Q: What are the two sequences?

A: The target, 8-oxo-dGTP diphosphatase from Maricaulis: MELSETIEAIPQFGVCEAGTPYSVRPCAFGIAVNDGGHIALVRIARETYVNWDLPGGMIDPGESEAEALAREFCEETGWTVTPGALVARAEQFTITRTGERRRNQCGFFLCELGAMNGGKIEDDHELVWLDPHEALTRLRHPAAAWAVTQWLRMGRVCGSP

The starting nanobody, numbered sequentially along its chain: QVKLQESGGGLVQPGGSLRLSCASSVPISIFVLMGWYRQAPGKQRELVAGITDDGNTYYADSVKGRFTISRDDAKNTVFLQMNSLTTEDTAVYYCNAFRIIPYYQDFYWGQGTQVTVSS

In silico complex, binder last:
């Protein structure tokens, strides 16, 4: 439903080729902060390359954004989380290695870190805690990097003199 | 071509103050984030302070309450006021800016300015 269109448009990132069909994928990603002020990234190492993403992924049919995010976070890292406030929404256009064109409609949420529960199933995903400004140099997708900047804008520093 | 030029470094006694400036060759409003990193000899570069285009700030725990980042969009300049300096603040300080637009993101770095705190 396009009622989510407001006076301010949701930003779009990546290349969208005119006249080309894109698979729409609703997604949820998390910004989880540890006691040291570092955020969780997943480092995805494959044969010859490495990618860095926020934990999260596609929302399965019947899932809420929070349910999908908690599930994906655990599958990728082995940690439980409690998704909280929405930080930002953005769309990310991507092309997979097999040529599939995707329009990822992403929600980015604060996450409270829970406990390790052994639920990790993504062997090629490594949880890495990085300072958020360093994370911006690593994140693969502009939509995720932009969401981290929106989180930083929310005034995480006490405003006293 | 984006260029960032730091100035204001130098030698100062413990307890003293310095103000660093980072002048940008382009309007700083195009950067969603600007900031300061530092690197001491034999150590990895670390983030010190950051400021968003709408004025929100971030500080490393080691400098909170002593350092203040600010921006002056009319002068295309970001500042770092450093007070109550200790020898542990001795490092090369680098200005950094982050730009993100559709299908493009990049960081820009200055050349650095030396800050030395010693008696």
């Amino acid at each position: 439903m396009e009622l989510s269109e407001t006076i301010e448009a949701i930003p779009q990132f990546g290349v969208c080729e005119a006249g080309t069909p894109y698979s729409v994928r609703p997604c949820a990603f998390g910004i989880a902060v540890n006691d040291g002020g570092h955020i969780a990234l997943v480092r995805i190492a494959r044969e010859t390359y490495v990618n860095w993403d926020l934990p999260g992924g596609m929302i399965d049919p019947g899932e809420s954004e929070a349910e999908a995010l908690a599930r994906e976070f655990c599958e990728e890292t082995g940690w439980t989380v409690t998704p909280g406030a929405l930080v930002a929404r953005a769309e990310q256009f991507t092309i997979t290695r097999t040529g599939e064109r995707r329009r990822n409609q992403c929600g980015f949420f604060l996450c409270e870190l829970g406990a390790m529960n052994g639920g990790k199933i993504e062997d090629d995903h490594e949880l890495v805690w990085l300072d958020p400004h360093e994370a911006l140099t690593r994140l693969r997708h502009p939509a995720a990097a932009w969401a981290v900047t929106q989180w930083l804008r929310m005034g995480r520093v006490c405003g006293s003199p | 071509q984006v260029k960032l030029q730091e100035s204001g470094g130098g030698l100062v006694q413990p307890g003293g103050s310095l103000r660093l400036s980072c002048a940008s060759s382009v309007p700083i409003s195009i950067f969603v984030l600007m900031g300061w990193y530092r690197q001491a000899p034999g150590k990895q570069r670390e983030l010190v302070a950051g400021i968003t285009d709408d004025g929100n700030t971030y500080y490393a725990d080691s400098v909170k309450g002593r350092f203040t980042i600010s921006r002056d969009d009319a002068k295309n300049t970001v500042f770092l006021q450093m007070n109550s300096l200790t020898t542990e603040d001795t490092a090369v300080y680098y200005c950094n800016a982050f730009r993100i637009i559709p299908y493009y993101q990049d960081f820009y770095w200055g050349q650095g300015t030396q800050v030395t705190v010693s008696s």

Q: Where is the site?

A: It covers the target's helical residues between P132 and R156 and nearby loops, including Q12 to V15. All structures and binding outcomes here are computed by a model, not measured. The starting nanobody has no reliable placement on the target.

Q: Hypothetically, would I to W at position 100, in CDR3, make predicted binding worse or better?

A: Worse. Neither version docks convincingly, so contacts cannot say why.

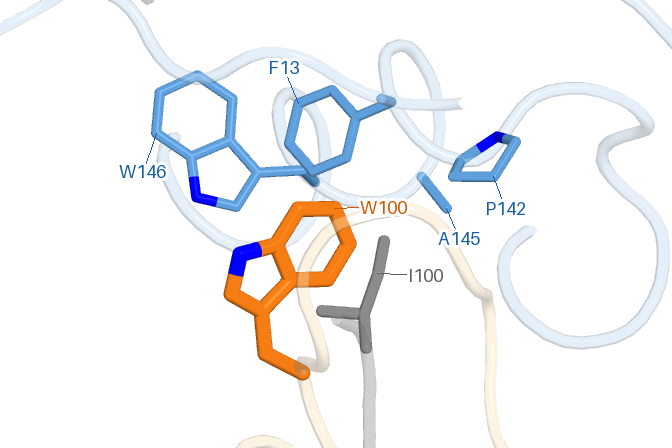
I to W at position 100 near target F13, P142, A145 and W146, with the old side chain gray, the new one orange and target residues blue. Dashes in these pictures mark polar contacts in a single prediction; the description keeps to bonds found in a majority of the models.

Q: Claim: the variant with I to T at position 101, in CDR3, is predicted to beat the running best. Agree or disagree?

A: Agree, by a wide margin, and it becomes the running best. The nanobody now has a credible pose. Yet the smaller, more polar threonine only grazes target F13 and P142, so its contacts hardly explain the gain.

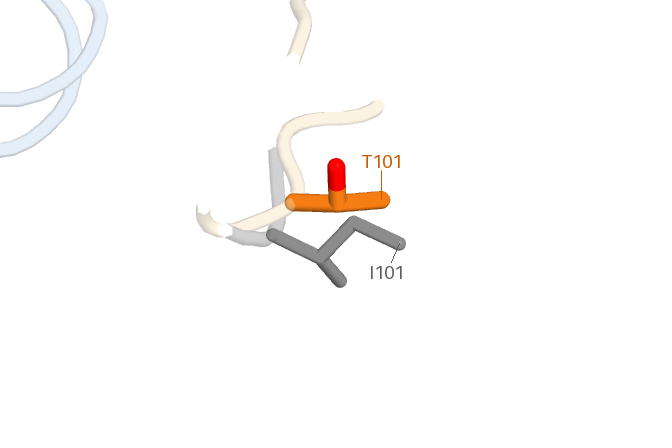
I to T at position 101, with no target residue close enough to draw.

Q: Is the predicted effect of L to V at position 33, in CDR1, positive, negative or null?

A: Positive, and the change is kept. Leucine touches target H133 and L152; valine keeps only H133. Binder R45 gains a salt bridge to target E134, while binder F98 leaves target T149. The shorter side chain may let the nanobody settle differently.

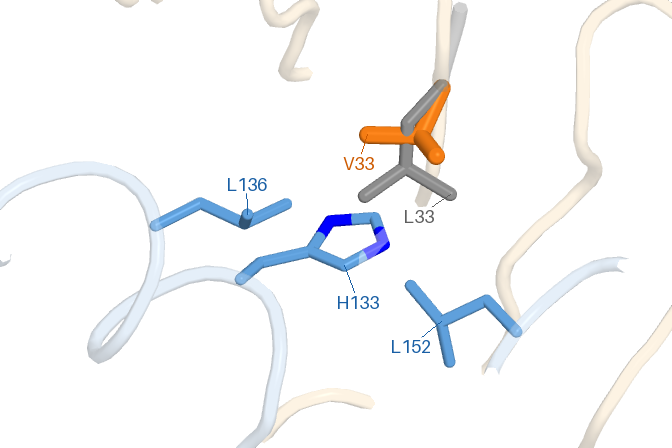
L to V at position 33, with target H133, L136 and L152.

Q: Would P to V at position 102, in CDR3, make modelled binding worse or better?

A: Neither, so proline stays. Both form a backbone-to-backbone hydrogen bond with target G14. Valine adds contact with target F13, and binder F98 regains target T149, without evident benefit.

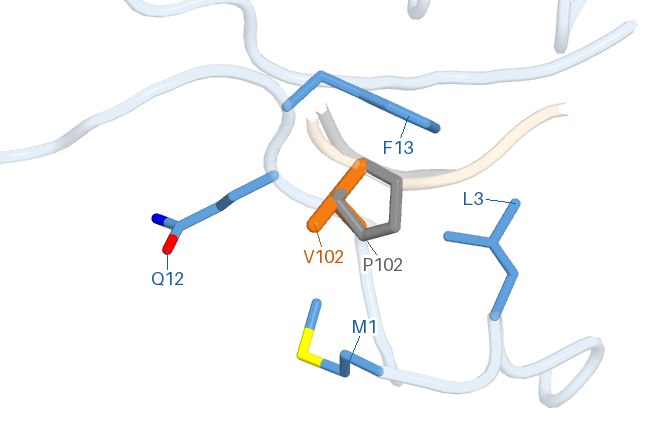
P to V at position 102, with target M1, L3, Q12 and F13.

Q: Claim: F to I at position 98, in CDR3, improves predicted binding. Agree or disagree?

A: Agree, and isoleucine is carried forward. Phenylalanine rests against target L136; isoleucine reaches both L136 and H133, and binder V33 now meets L136 too. A compact, branched side chain seems to fit this patch more snugly.

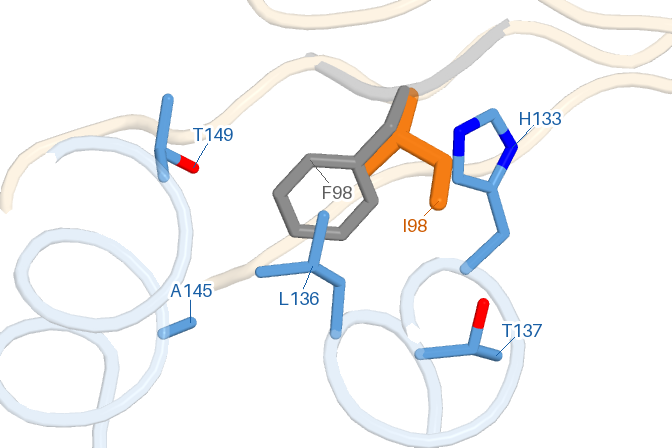
F to I at position 98, with target H133, L136, T137, A145 and T149.

Q: Is the computed effect of Y to H at position 58, in CDR2, positive, negative or null?

A: Null, so tyrosine stays. Histidine keeps the hydrogen bond to target H133 and the contact with L152, though it no longer lies against H133. Neighbouring contacts reshuffle, but a smaller polar ring apparently suffices.

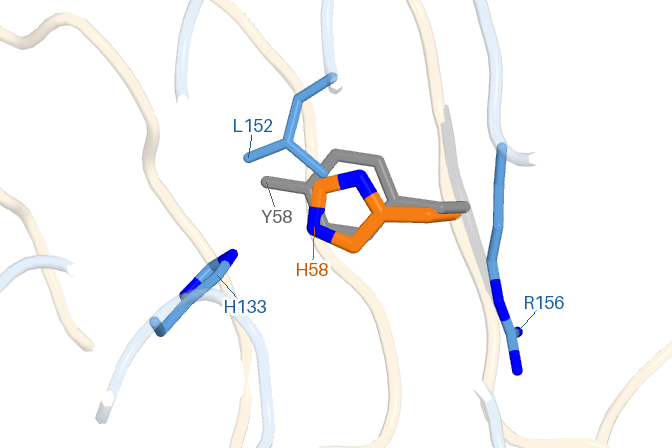
Y to H at position 58, with target H133, L152 and R156.

Q: Hypothetically, would G to P at position 50, in CDR2, worsen or improve the prediction?

A: Worsen it greatly. Glycine just brushes target H133, whereas proline presses against it. Binder I100 gains target W146, but binder Y37 loses its hydrogen bond to target D131 and its packing with D131 and H133. The rigid ring probably crowds the interface or distorts the backbone.

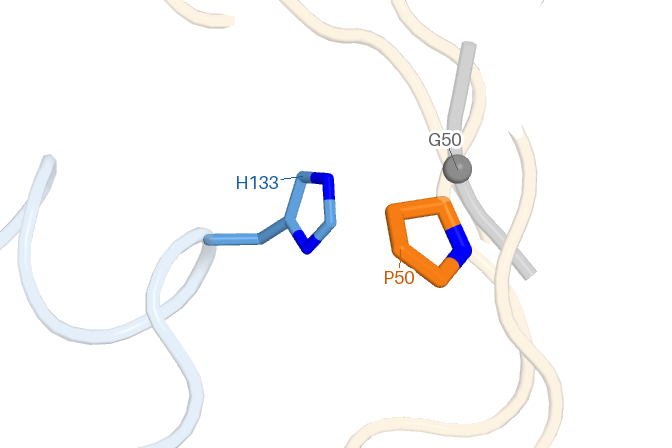
G to P at position 50, with target H133.

Q: Claim: I to L at position 98 gives a better predicted binder. Agree or disagree?

A: Disagree; it is far worse. Leucine holds target L136 but loses H133. The two residues are isomers, which suggests that the position of the branch matters.

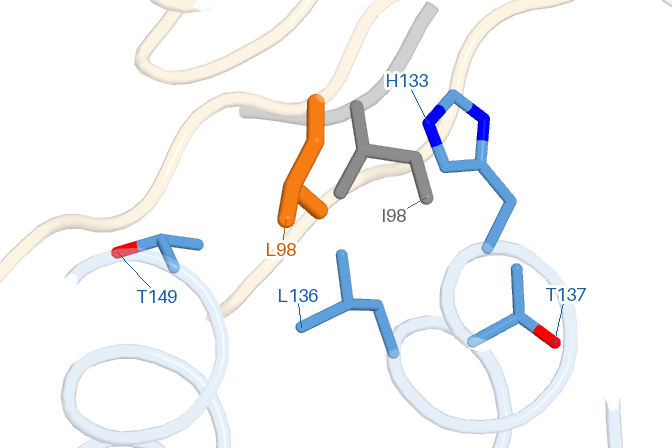
I to L at position 98, with target H133, L136, T137 and T149.

Q: Is the predicted effect of N to F at position 56, in CDR2, positive, negative or null?

A: Negative. Asparagine hydrogen-bonds to the backbone of target L152 and R156 and lies against R156. Phenylalanine touches G155 and R156 but cannot form those bonds, and its bulk may suit this helix end poorly.

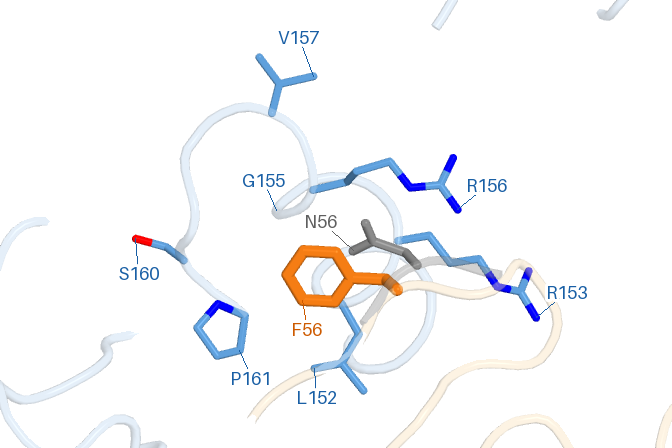
N to F at position 56, with target L152, R153, G155 and R156 among those drawn.

Q: Would D to H at position 54, in CDR2, make modelled binding worse or better?

A: Neither, so aspartate stays. Both lean on target R153, and binder N56 shifts a backbone hydrogen bond from target L152 to R153. A negative charge seems unnecessary here.

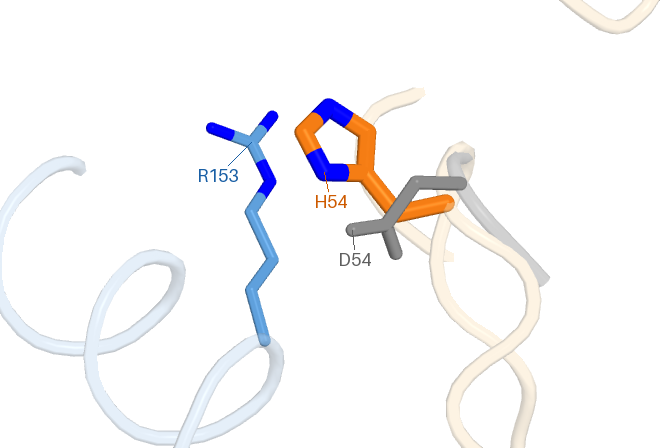
D to H at position 54, with target R153.

Q: Claim: Y to R at position 58 is predicted to beat the running best. Agree or disagree?

A: Disagree; it falls far behind. Arginine forms a salt bridge with target D131, hydrogen-bonds to the backbone of target G37 and touches P132, but abandons H133 and L152. Binder Y37 and N56 also lose contacts. The new bonds apparently cannot replace the old.

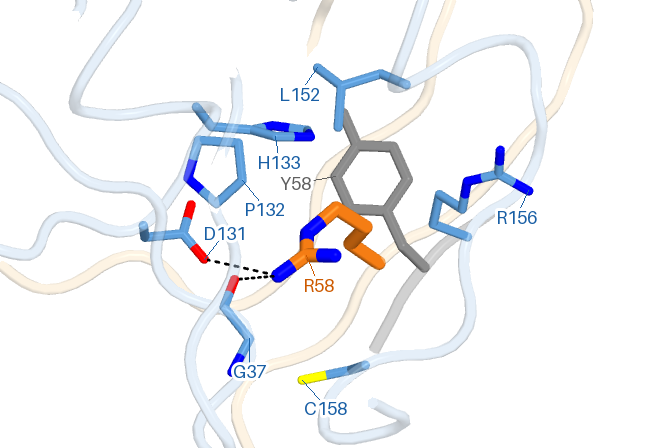
Y to R at position 58, with target G37, D131, P132, H133 and L152 among those drawn.

Q: Is the computed effect of D to T at position 54 positive, negative or null?

A: Null, and it is not kept. Threonine also rests on target R153, now joined by binder N56. Again the charge looks dispensable.

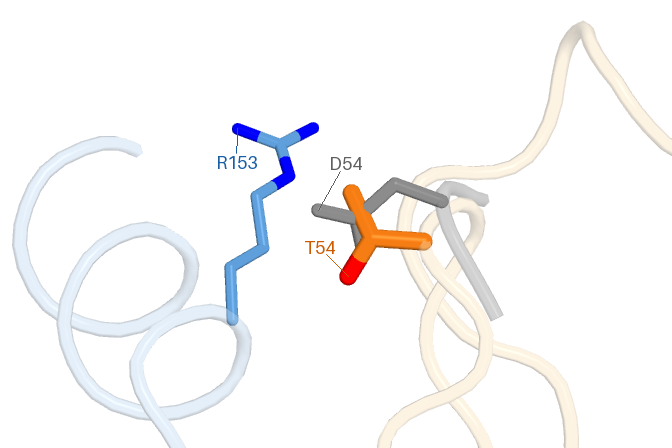
D to T at position 54, with target R153.

Q: Hypothetically, would Y to L at position 58 make predicted binding worse or better?

A: Much worse. Leucine touches target P132 and gives up H133 and L152, and a new contact between binder I100 and target W146 does not compensate. Taken with histidine and arginine, this points to a need for a ring that can hydrogen-bond to H133.

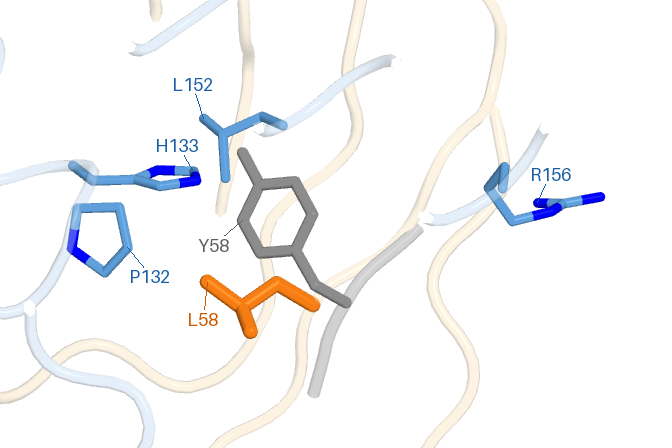
Y to L at position 58, with target P132, H133, L152 and R156.

Q: Claim: I to M at position 98 improves modelled binding. Agree or disagree?

A: Disagree; it is worse. Methionine keeps target L136 and adds T137 but loses H133. Of the residues tried here, only isoleucine reaches H133, which may explain its advantage.

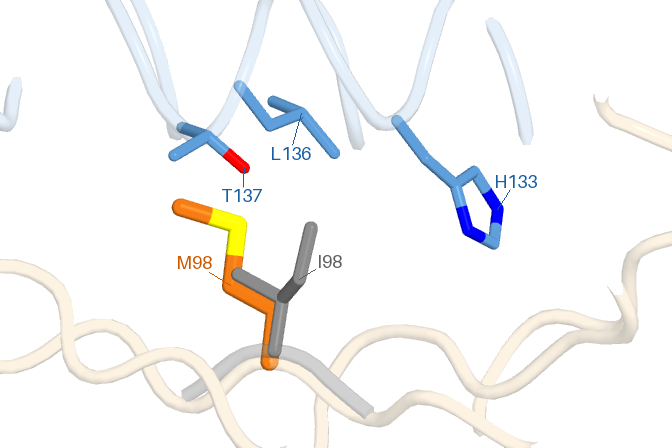
I to M at position 98, with target H133, L136 and T137.

Q: Is the predicted effect of P to L at position 102 positive, negative or null?

A: Null, so proline remains. Like valine, leucine adds target F13 and preserves the hydrogen bond with G14. That bond uses only backbone atoms, which probably explains the tolerance.

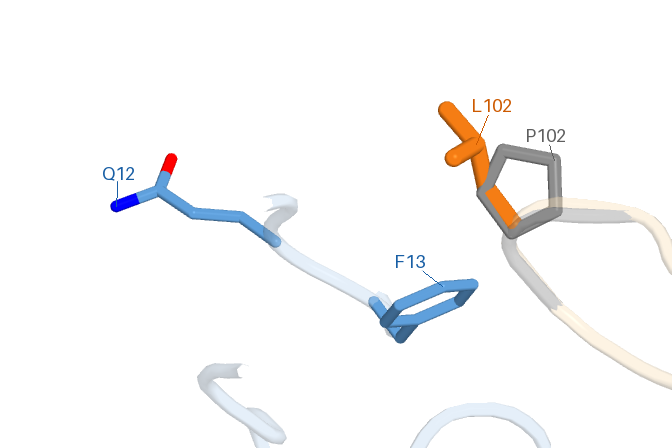
P to L at position 102, with target Q12 and F13.

Q: Would N to I at position 56 make computed binding worse or better?

A: Neither, and asparagine stays. Isoleucine trades the hydrogen bonds to target L152 and R156 for contact with R153. Those bonds therefore look replaceable, and their loss alone is unlikely to explain phenylalanine's result.

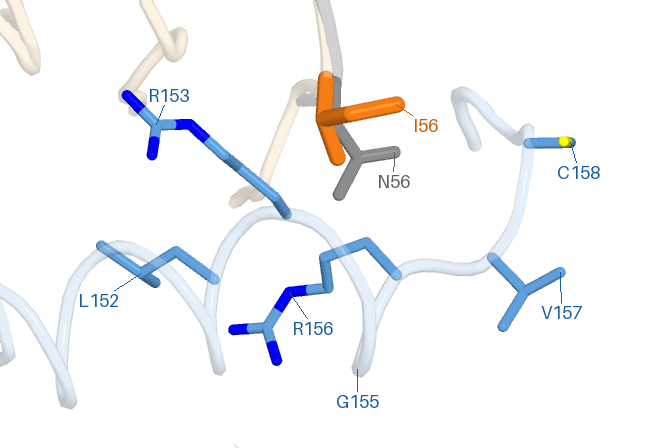
N to I at position 56, with target L152, R153 and R156 among those drawn.

Q: Claim: I to L at position 100 gives a better predicted binder. Agree or disagree?

A: Disagree; it is about equal and is not kept. Isoleucine touches target A145, and leucine extends to P142 and W146 as well. The extra hydrophobic contact brings no clear return.

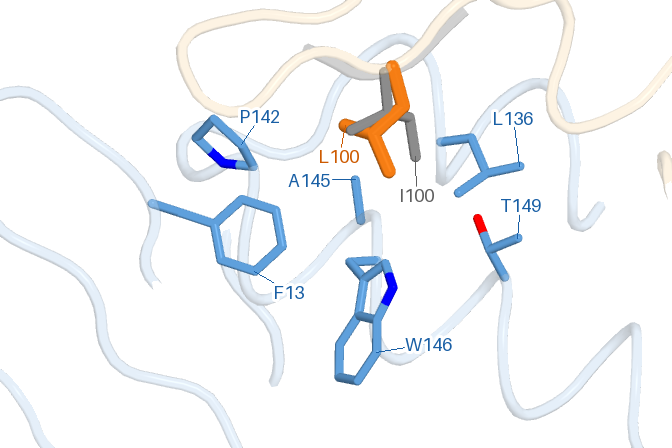
I to L at position 100, with target P142, A145 and W146 among those drawn.

Q: Which design is best overall?

A: The one carrying L to V at position 33, F to I at position 98 and I to T at position 101. It is predicted to bind far better than the start, with a confidently modelled interface.

Its sequence: QVKLQESGGGLVQPGGSLRLSCASSVPISIFVVMGWYRQAPGKQRELVAGITDDGNTYYADSVKGRFTISRDDAKNTVFLQMNSLTTEDTAVYYCNAIRITPYYQDFYWGQGTQVTVSS

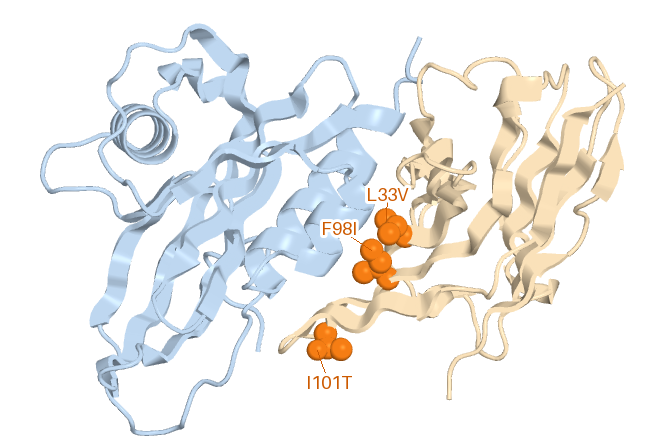
The final complex, with the target pale blue, the binder pale orange and side chains that differ from the start as orange spheres.

Q: What does this target want from a binder?

A: The predictions favor a close fit around target H133 and L136. On the binder, that means compact, branched V33 and I98, a hydrogen-bonding ring such as tyrosine or histidine at 58, and glycine at 50. They also favor threonine over isoleucine at 101, for unclear reasons.

Binder Y37 and N96 hydrogen-bond to target D131 and H133 respectively, binder D53 forms a salt bridge with target R153, and binder Q105 bonds to the backbone of target L136 and L139, though none of these is varied. Binder positions 54 and 102 tolerate the changes tried, while 56 accepts isoleucine and 100 accepts leucine.

The predictions argue against proline at 50, arginine or leucine at 58, leucine, methionine or phenylalanine at 98, and phenylalanine at 56. Tryptophan at 100 also fares worse, though only in a design without a reliable pose. Above all, they disfavor gaining peripheral contacts at the cost of those with target H133.